# Nanobody mutations against a DUF4258 domain-containing protein

The target is a DUF4258 domain-containing protein from a Campylobacterota bacterium.

Target sequence: MIKFTRHSLERMNNRGISKEMIMLTIQYGENIKDKIILNCKIIKNILTKVNVEMKSKLLKLLDKGGITVVMADDASIITVYNCNR

Starting nanobody, numbered sequentially along the chain: QVQLQESGGGLVQPGGSLRLSCAASGSIDIFNVMGWYRQDPGKGRELVALIRSNNNTHYAGSVKGRFTISRDNAKNTVYLEMSSLKPEDTAVYYCNAQRFTDDGTQYNFWGQGTQVTVSS

The predicted pose of the binder on its target:
């Protein structure tokens, strides 16, 4: 089961990153080392492959520039940040 | 309701191989994440491997290079190919399936566990 560390919860609060955004990133993101990345390029590639409700959520995330999640070996979420930049 | 059924556990010699399977049944057709956890006597459950619906994987460091997780979304089934097994891999292996709701709530479902014993 995926867990949030205290550090990751603080980053979510400080960055305005919701659990919904994190779960979308986990579901659709791409692995690069210890990161799961759902950046604007990846979001655009999957928009034609999802239903209308999910497309709306992904477009909202696209407006925020995407999300990166850093995951520890035990699958806990260590930190989160926006990909935009 | 969701039920998870593990199979493939057993007794194996060090260096051996096993293939675990876990089939999900019930009202949920697609899980966002499926995976395997294990529990040593006297310890809590620890992650072994996870696989997402897009087939991206995550492994615990202790099993990288020896274990391979895969899934068949059409059958709602997750597999764990275990090779180069060591005595420290002895544990009860639990299947895990996760469903995320639109508001980010995480639901976790667990199997009953299957014993893997690695011993001479």
């Amino acid at each position: 089961m995926i867990k949030f560390t205290r550090h990751s919860l603080e980053r979510m609060n400080n960055r305005g990153i919701s659990k919904e955004m994190i779960m979308l990133t986990i579901q659709y993101g791409e692995n690069i080392k210890d990161k799961i990345i759902l950046n604007c390029k990846i979001i655009k590639n999957i928009l034609t492959k999802v239903n209308v409700e999910m497309k709306s959520k992904l477009l909202k995330l696209l407006d925020k520039g995407g999300i990166t999640v850093v995951m520890a070996d035990d699958a806990s979420i260590i930190t989160v940040y926006n990909c935009n930049r | 309701q969701v039920q998870l059924q593990e199979s493939g556990g057993g007794l194996v010699q060090p260096g051996g191989s096993l293939r675990l399977s876990c089939a999900a049944s019930g009202s949920i057709d697609i899980f966002n994440v499926m995976g395997w956890y294990r529990q040593d006597p006297g310890k809590g459950r620890e992650l072994v491997a996870l696989i997402r619906s897009n087939n991206n994987t995550h492994y615990a460091g202790s099993v990288k290079g020896r274990f391979t997780i895969s899934r068949d979304n059409a059958k709602n089934t997750v597999y764990l190919e275990m090779s180069s097994l060591k005595p420290e891999d002895t544990a009860v292996y639990y299947c895990n399936a996760q469903r995320f709701t639109d508001d980010g709530t995480q639901y976790n479902f667990w199997g009953q566990g299957t014993q893997v014993t690695v011993s001479s």

All structures and binding effects described here are computed predictions rather than measurements.

## Variant 1: S53W, F100W

In the starting nanobody, the first reference, S53 in CDR2 grazes target Q27, and F100 in CDR3 rests on target helix residues M23 and I26. Computed binding goes up sharply, and this variant becomes the reference.

W53 packs against target Q27, while W100 reaches target I2, F4, I22 and M23. The larger rings probably bury more surface, though their separate contributions are unknown.

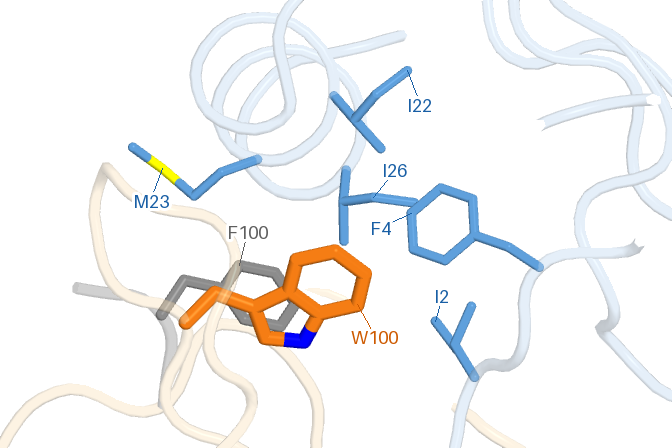
F100W beside target I2, F4, I22, M23 and I26, with the old side chain gray, the new one orange and target residues blue. Here and below, any dashes link polar atoms that lie close in one sampled model; the text goes by what most predictions agree on, which may be fewer bonds.

## Variant 2: R52E, N54Y, Q106Y

In CDR2, R52 hydrogen-bonds to target N31 and the backbone of I26 and G29, and lies against I26 and I36. Binder N54 bonds to the target backbone at Y28 and G29, as CDR3's Q106 does at I2. The variant underperforms the reference by a wide margin in silico.

No reliable binding pose emerges. Glutamate cannot replace arginine as a hydrogen-bond donor, which is one plausible cause.

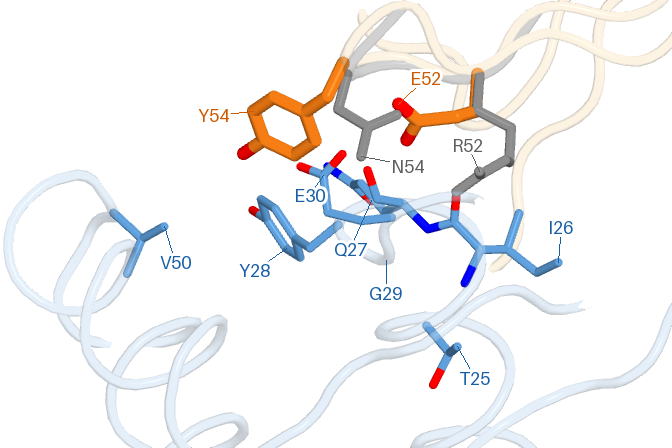
R52E and N54Y, overlaid on the reference pose, near target I26, Y28 and G29.

## Variant 3: N56H, H58M, Q106W

N56 in CDR2 hydrogen-bonds to target strand residues E30 and N31. Nearby H58 contacts target M71 and bonds to the backbone of A72 and D73, while Q106 bonds to target I2. Computed binding drops steeply.

The nanobody cannot be placed with confidence. Disturbing hydrogen bonds at three sites at once may be more than the interface tolerates.

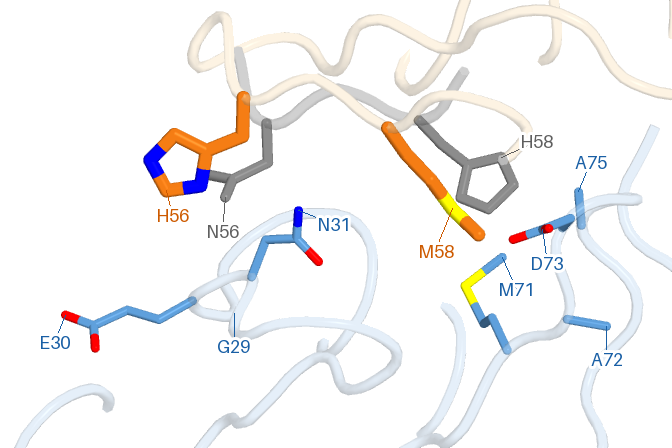
H58M and N56H with target E30, N31, M71, A72 and D73.

## Variant 4: N32D, L50M, R52S

N32 in CDR1 hydrogen-bonds to target Q27, L50 in CDR2 touches target I2, and R52 bridges target I26, G29 and N31. This combination underperforms in silico.

The pose shifts: D32 meets target M23, M50 meets target I2 and M71, and S52 sits against target Q27. Serine is probably too short to maintain the arginine's network.

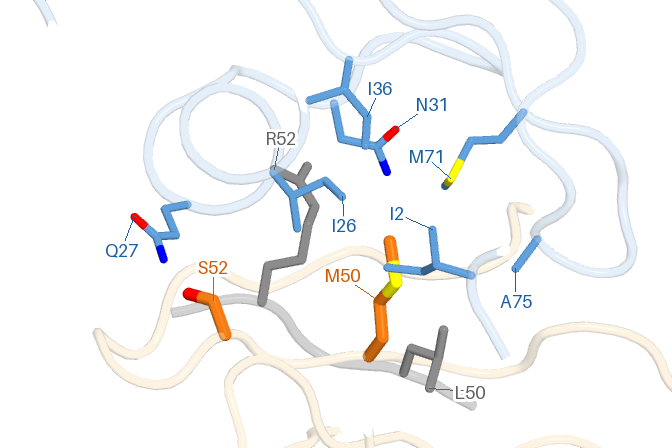
R52S and L50M among target I2, I26, Q27, N31 and M71.

## Variant 5: Q98E, T101D, G104W

All three positions lie in CDR3. Q98 brushes target M1 and I2, T101 has no stable contact, and G104 only just reaches target K19. The variant outperforms the reference in silico and replaces it.

E98 packs against target M1 and bonds to the backbone of I2. W104 covers target E20, M23 and L24, with hydrogen bonds to K19 and E20, while D101 remains unengaged. The gain likely reflects fuller coverage of the helix, the N-terminus or both.

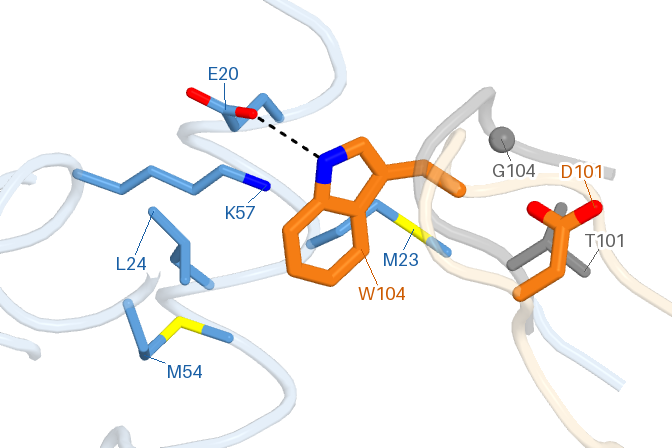
G104W and T101D, with the previous binder overlaid on the new pose, near target E20, M23 and L24.

## Variant 6: R52Y, N56W, W104K

R52 and N56 hold the target stretch from I26 to N31, and W104 covers the target helix around M23. With all three replaced, computed binding falls far below the reference.

The model finds no dependable pose. Bulky rings may fit poorly in the polar CDR2 network, and lysine lacks tryptophan's broad packing face.

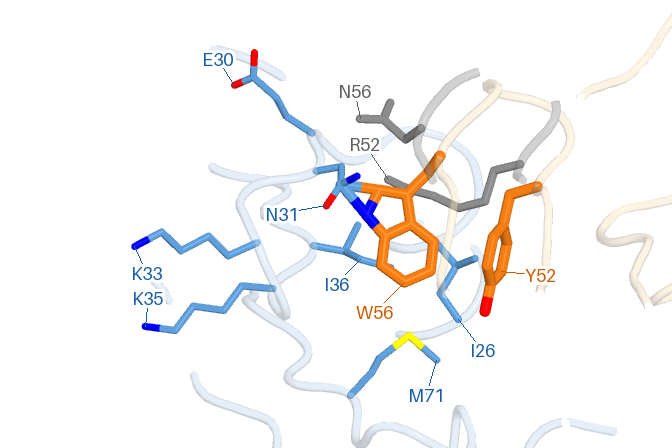
R52Y and N56W with target I26, E30, N31 and I36.

## Variant 7: R52F, N96F, E98W

R52 bonds to target I26, G29 and N31. In CDR3, N96 and E98 bond to the target backbone at M1 and I2, respectively. The variant underperforms heavily in silico.

Its placement on the target is uncertain. Phenylalanine side chains cannot form these hydrogen bonds, so the loss of polar anchors is a likely explanation.

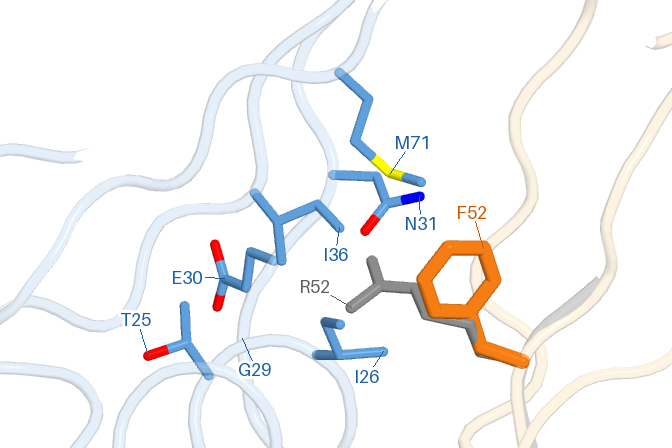
R52F beside target I26, G29, N31 and I36.

## Variant 8: D101S, D103G, W104G

In CDR3, D101 and D103 make no lasting contact, whereas W104 lies across target E20, M23 and L24. Computed binding goes down.

The G103 backbone gains a hydrogen bond to target E20, but G104 hardly reaches the helix, and binder R52 loses some contacts. The new bond apparently cannot compensate for the missing ring.

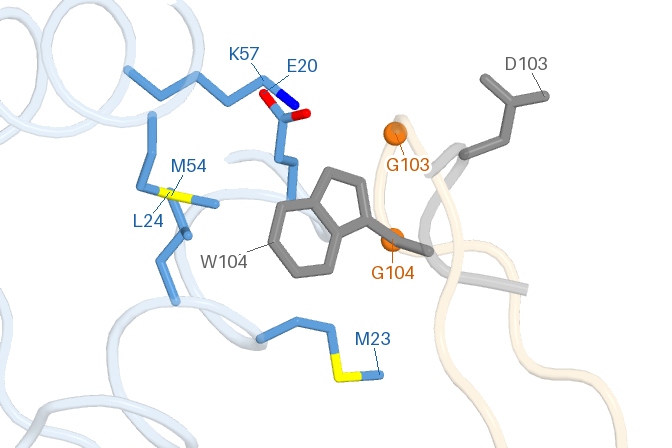
W104G and D103G near target E20, M23 and L24.

## Variant 9: W53G, Q106R

W53 packs against and hydrogen-bonds to target Q27. Q106 bonds to target I2 and K19 and touches F4 and M23. In silico, the pair underperforms the reference.

G53 has no stable contact. R106 keeps target I2 and M23 but loses F4 and K19. Lost packing at position 53 and a positive charge near the target lysine could both contribute.

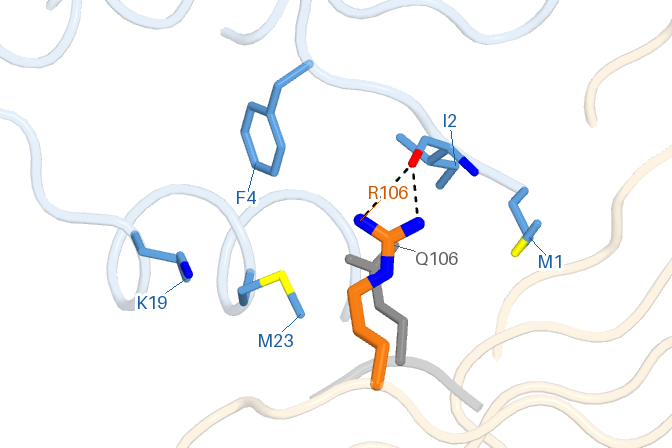
Q106R with target I2, F4, K19 and M23.

## Variant 10: H58E, W104H

H58 touches target M71 and the backbone of A72 and D73, while W104 covers target E20, M23 and L24. A large drop in computed binding follows.

No pose is predicted with confidence. Glutamate may be repelled by target D73 and D74, and histidine offers the helix a smaller, more polar ring.

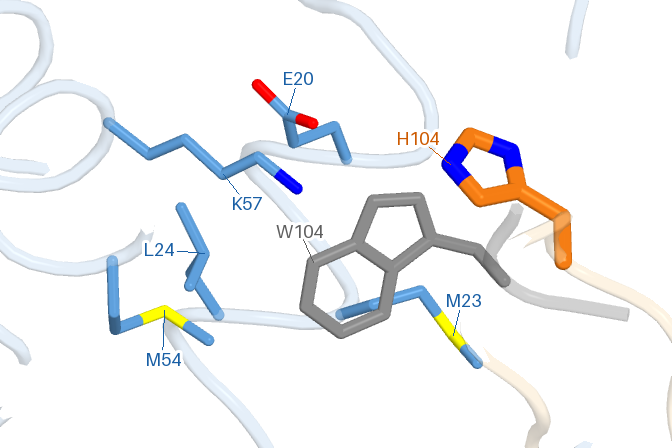
W104H, overlaid on the reference pose, beside target E20, M23 and L24.

## Variant 11: V33M, E98F, W100F

V33 in CDR1 touches target I2, and E98 engages target M1 and I2. In the current reference, W100 rests on target M23, I26 and Q27. The variant strongly underperforms in silico.

There is no trustworthy pose to inspect. As in variant 7, an aromatic residue at position 98 may crowd the target's N-terminus, but neither variant isolates that effect.

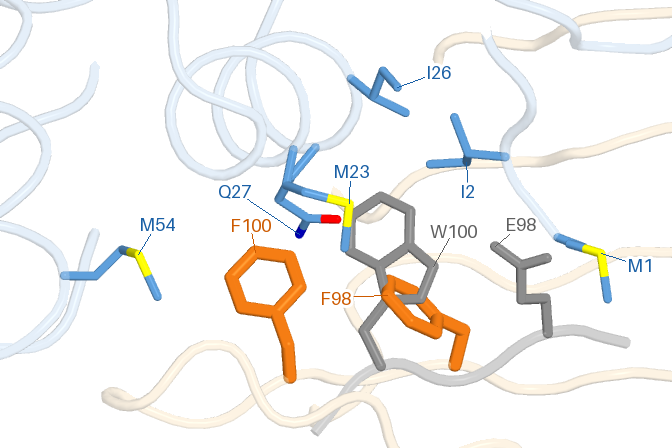
W100F and E98F with target M1, I2, M23, I26 and Q27.

## Variant 12: L50Y, N108Y

L50 sits at the fringe of target M1, I2 and A75, and N108 in CDR3 leans on target M1. Computed binding goes down with the two tyrosines.

Y50 reaches target A75, and Y108 stays on target M1. Binder H58 loses target M71 and A72, and binder V33 loses target I2, suggesting that the added bulk unsettles neighboring contacts.

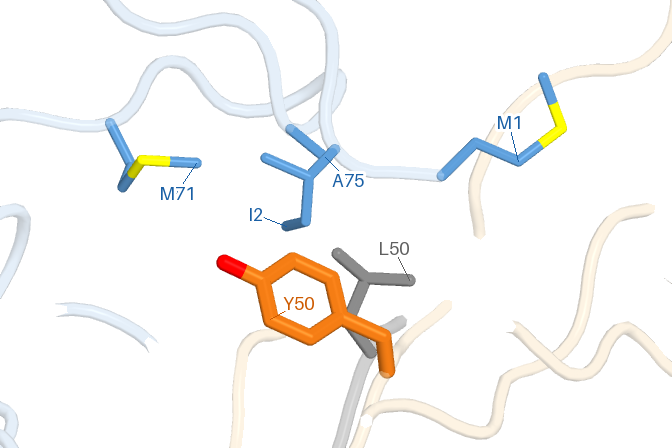
L50Y among target M1, I2, M71 and A75.

## Variant 13: W53R, W104G

W53 engages target Q27, and W104 covers target E20, M23 and L24 on the same helix. The variant underperforms the reference in silico.

R53 and G104 make only glancing contacts, and binder N32 loses its bond to target Q27. Reduced helix coverage is the likely cause, consistent with variant 8.

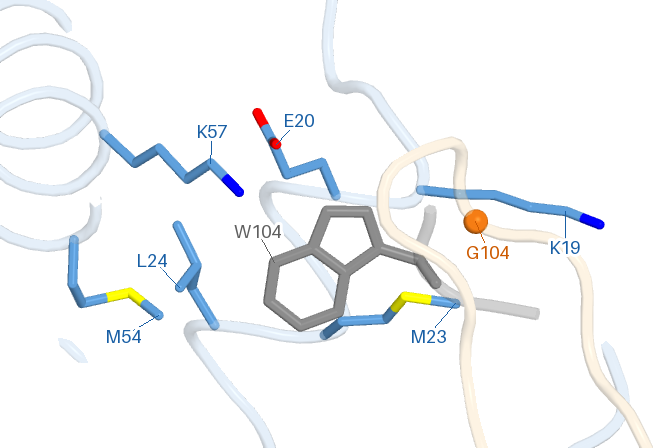
W104G near target K19, E20, M23 and L24.

## Variant 14: N32S, W53S, H58Y

N32 and W53 both hydrogen-bond to target Q27, and H58 bonds to the target backbone at A72 and D73. Computed binding goes down markedly.

S53 still bonds to target Q27, but S32 scarcely reaches it. Y58 packs against target N31, I36 and M71 without the backbone bonds. A looser hold on Q27 and a bulkier residue at position 58 may together distort the fit.

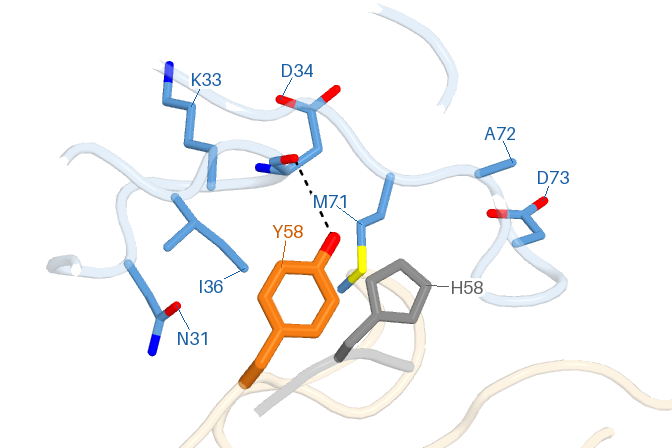
H58Y with target N31, I36, M71, A72 and D73.

## Variant 15: V33I, L50Y, W53L

V33 touches target I2, L50 skims target M1, I2 and A75, and W53 holds target Q27. Computed binding is essentially unchanged, so the reference stays.

I33 keeps target I2, Y50 packs against target I2 and A75, and L53 largely lets go of target Q27. Gains and losses may cancel. L50Y is evidently tolerable here, so it need not explain the decline in variant 12 alone.

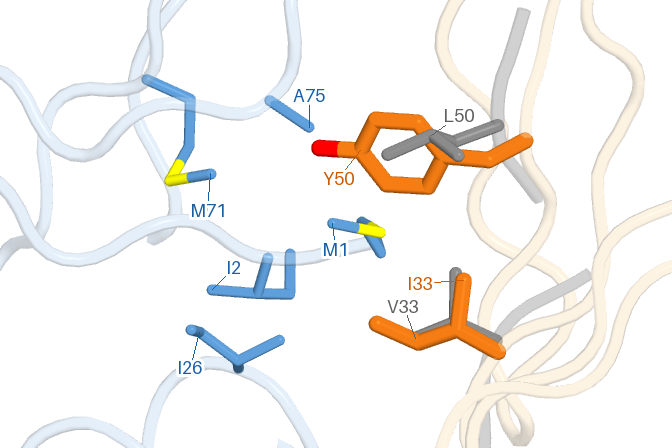
L50Y and V33I beside target M1, I2 and A75.

## Variant 16: D29F, H58N, D102S

D29 in CDR1 has no stable contact, H58 engages target M71, A72 and D73, and D102 in CDR3 grazes target K57. This variant outperforms in silico and becomes the reference.

F29 remains unengaged, and S102 is still marginal. N58 keeps target M71 but drops the backbone bonds, which therefore seem dispensable. Elsewhere, L50 gains target M71 and N54 regains target Y28. CDR2 may settle more snugly, but contacts at the mutated sites do not explain the gain.

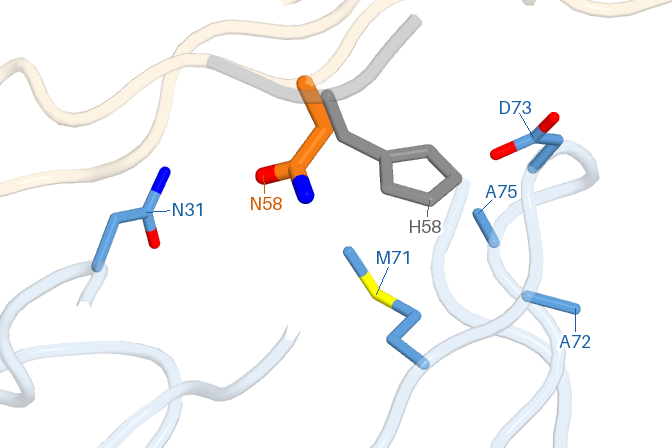
H58N with target N31, M71, A72 and D73.

## Variant 17: N54D, N56T, S102G

N54 bonds to the target backbone at Y28 and G29, N56 bonds to target E30 and N31, and S102 brushes target K57. The variant underperforms by a large margin in silico.

D54 and T56 only graze target N31, and G102 stays peripheral. The lost amide hydrogen bonds probably matter most, and D54 may also be repelled by target E30.

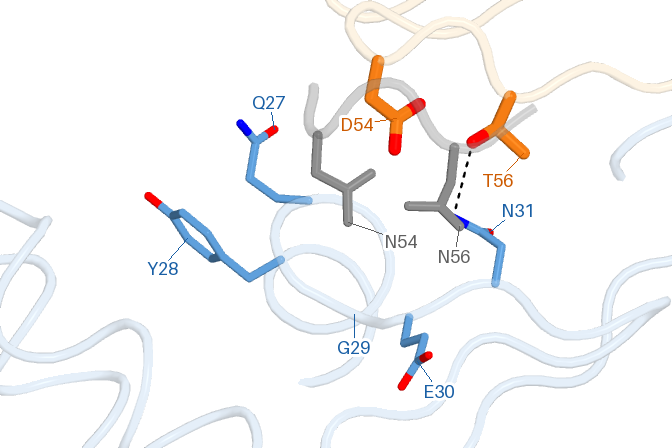
N54D and N56T along target Y28, G29, E30 and N31.

## Final design: D29F, S53W, H58N, Q98E, F100W, T101D, D102S, G104W

The best design overall is variant 16, which also carries the mutations of variants 1 and 5. It far outperforms the starting nanobody in silico, and its interface is predicted with confidence.

Final sequence: QVQLQESGGGLVQPGGSLRLSCAASGSIFIFNVMGWYRQDPGKGRELVALIRWNNNTNYAGSVKGRFTISRDNAKNTVYLEMSSLKPEDTAVYYCNAERWDSDWTQYNFWGQGTQVTVSS

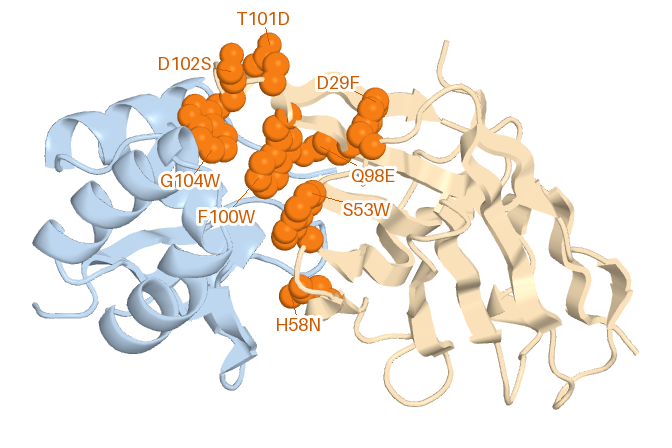
The final complex, with the target pale blue, the binder pale orange and side chains that differ from the start as orange spheres.

## What the target wants from a binder

The predictions favor large aromatic side chains along the target helix from K19 to Y28. Binder W104 covers target E20, M23 and L24, W100 covers target M23, I26 and Q27, and W53 covers target Q27 and Y28. Leucine at position 53 is tolerated in one combination.

Along the target's exposed backbone, they favor polar side chains. Binder R52, N54 and N56 form hydrogen bonds across target I26 to N31, while binder N96, E98 and Q106 hold target M1 and I2. Beside target M71, binder position 58 does best in designs with asparagine or histidine.

The predictions disfavor combinations that replace binder R52, N54 or N56, shrink W104, put an aromatic ring at 98, enlarge Q106, or place glutamate, methionine or tyrosine at 58. Because every variant changes several residues, these preferences are inferred from patterns across the variants.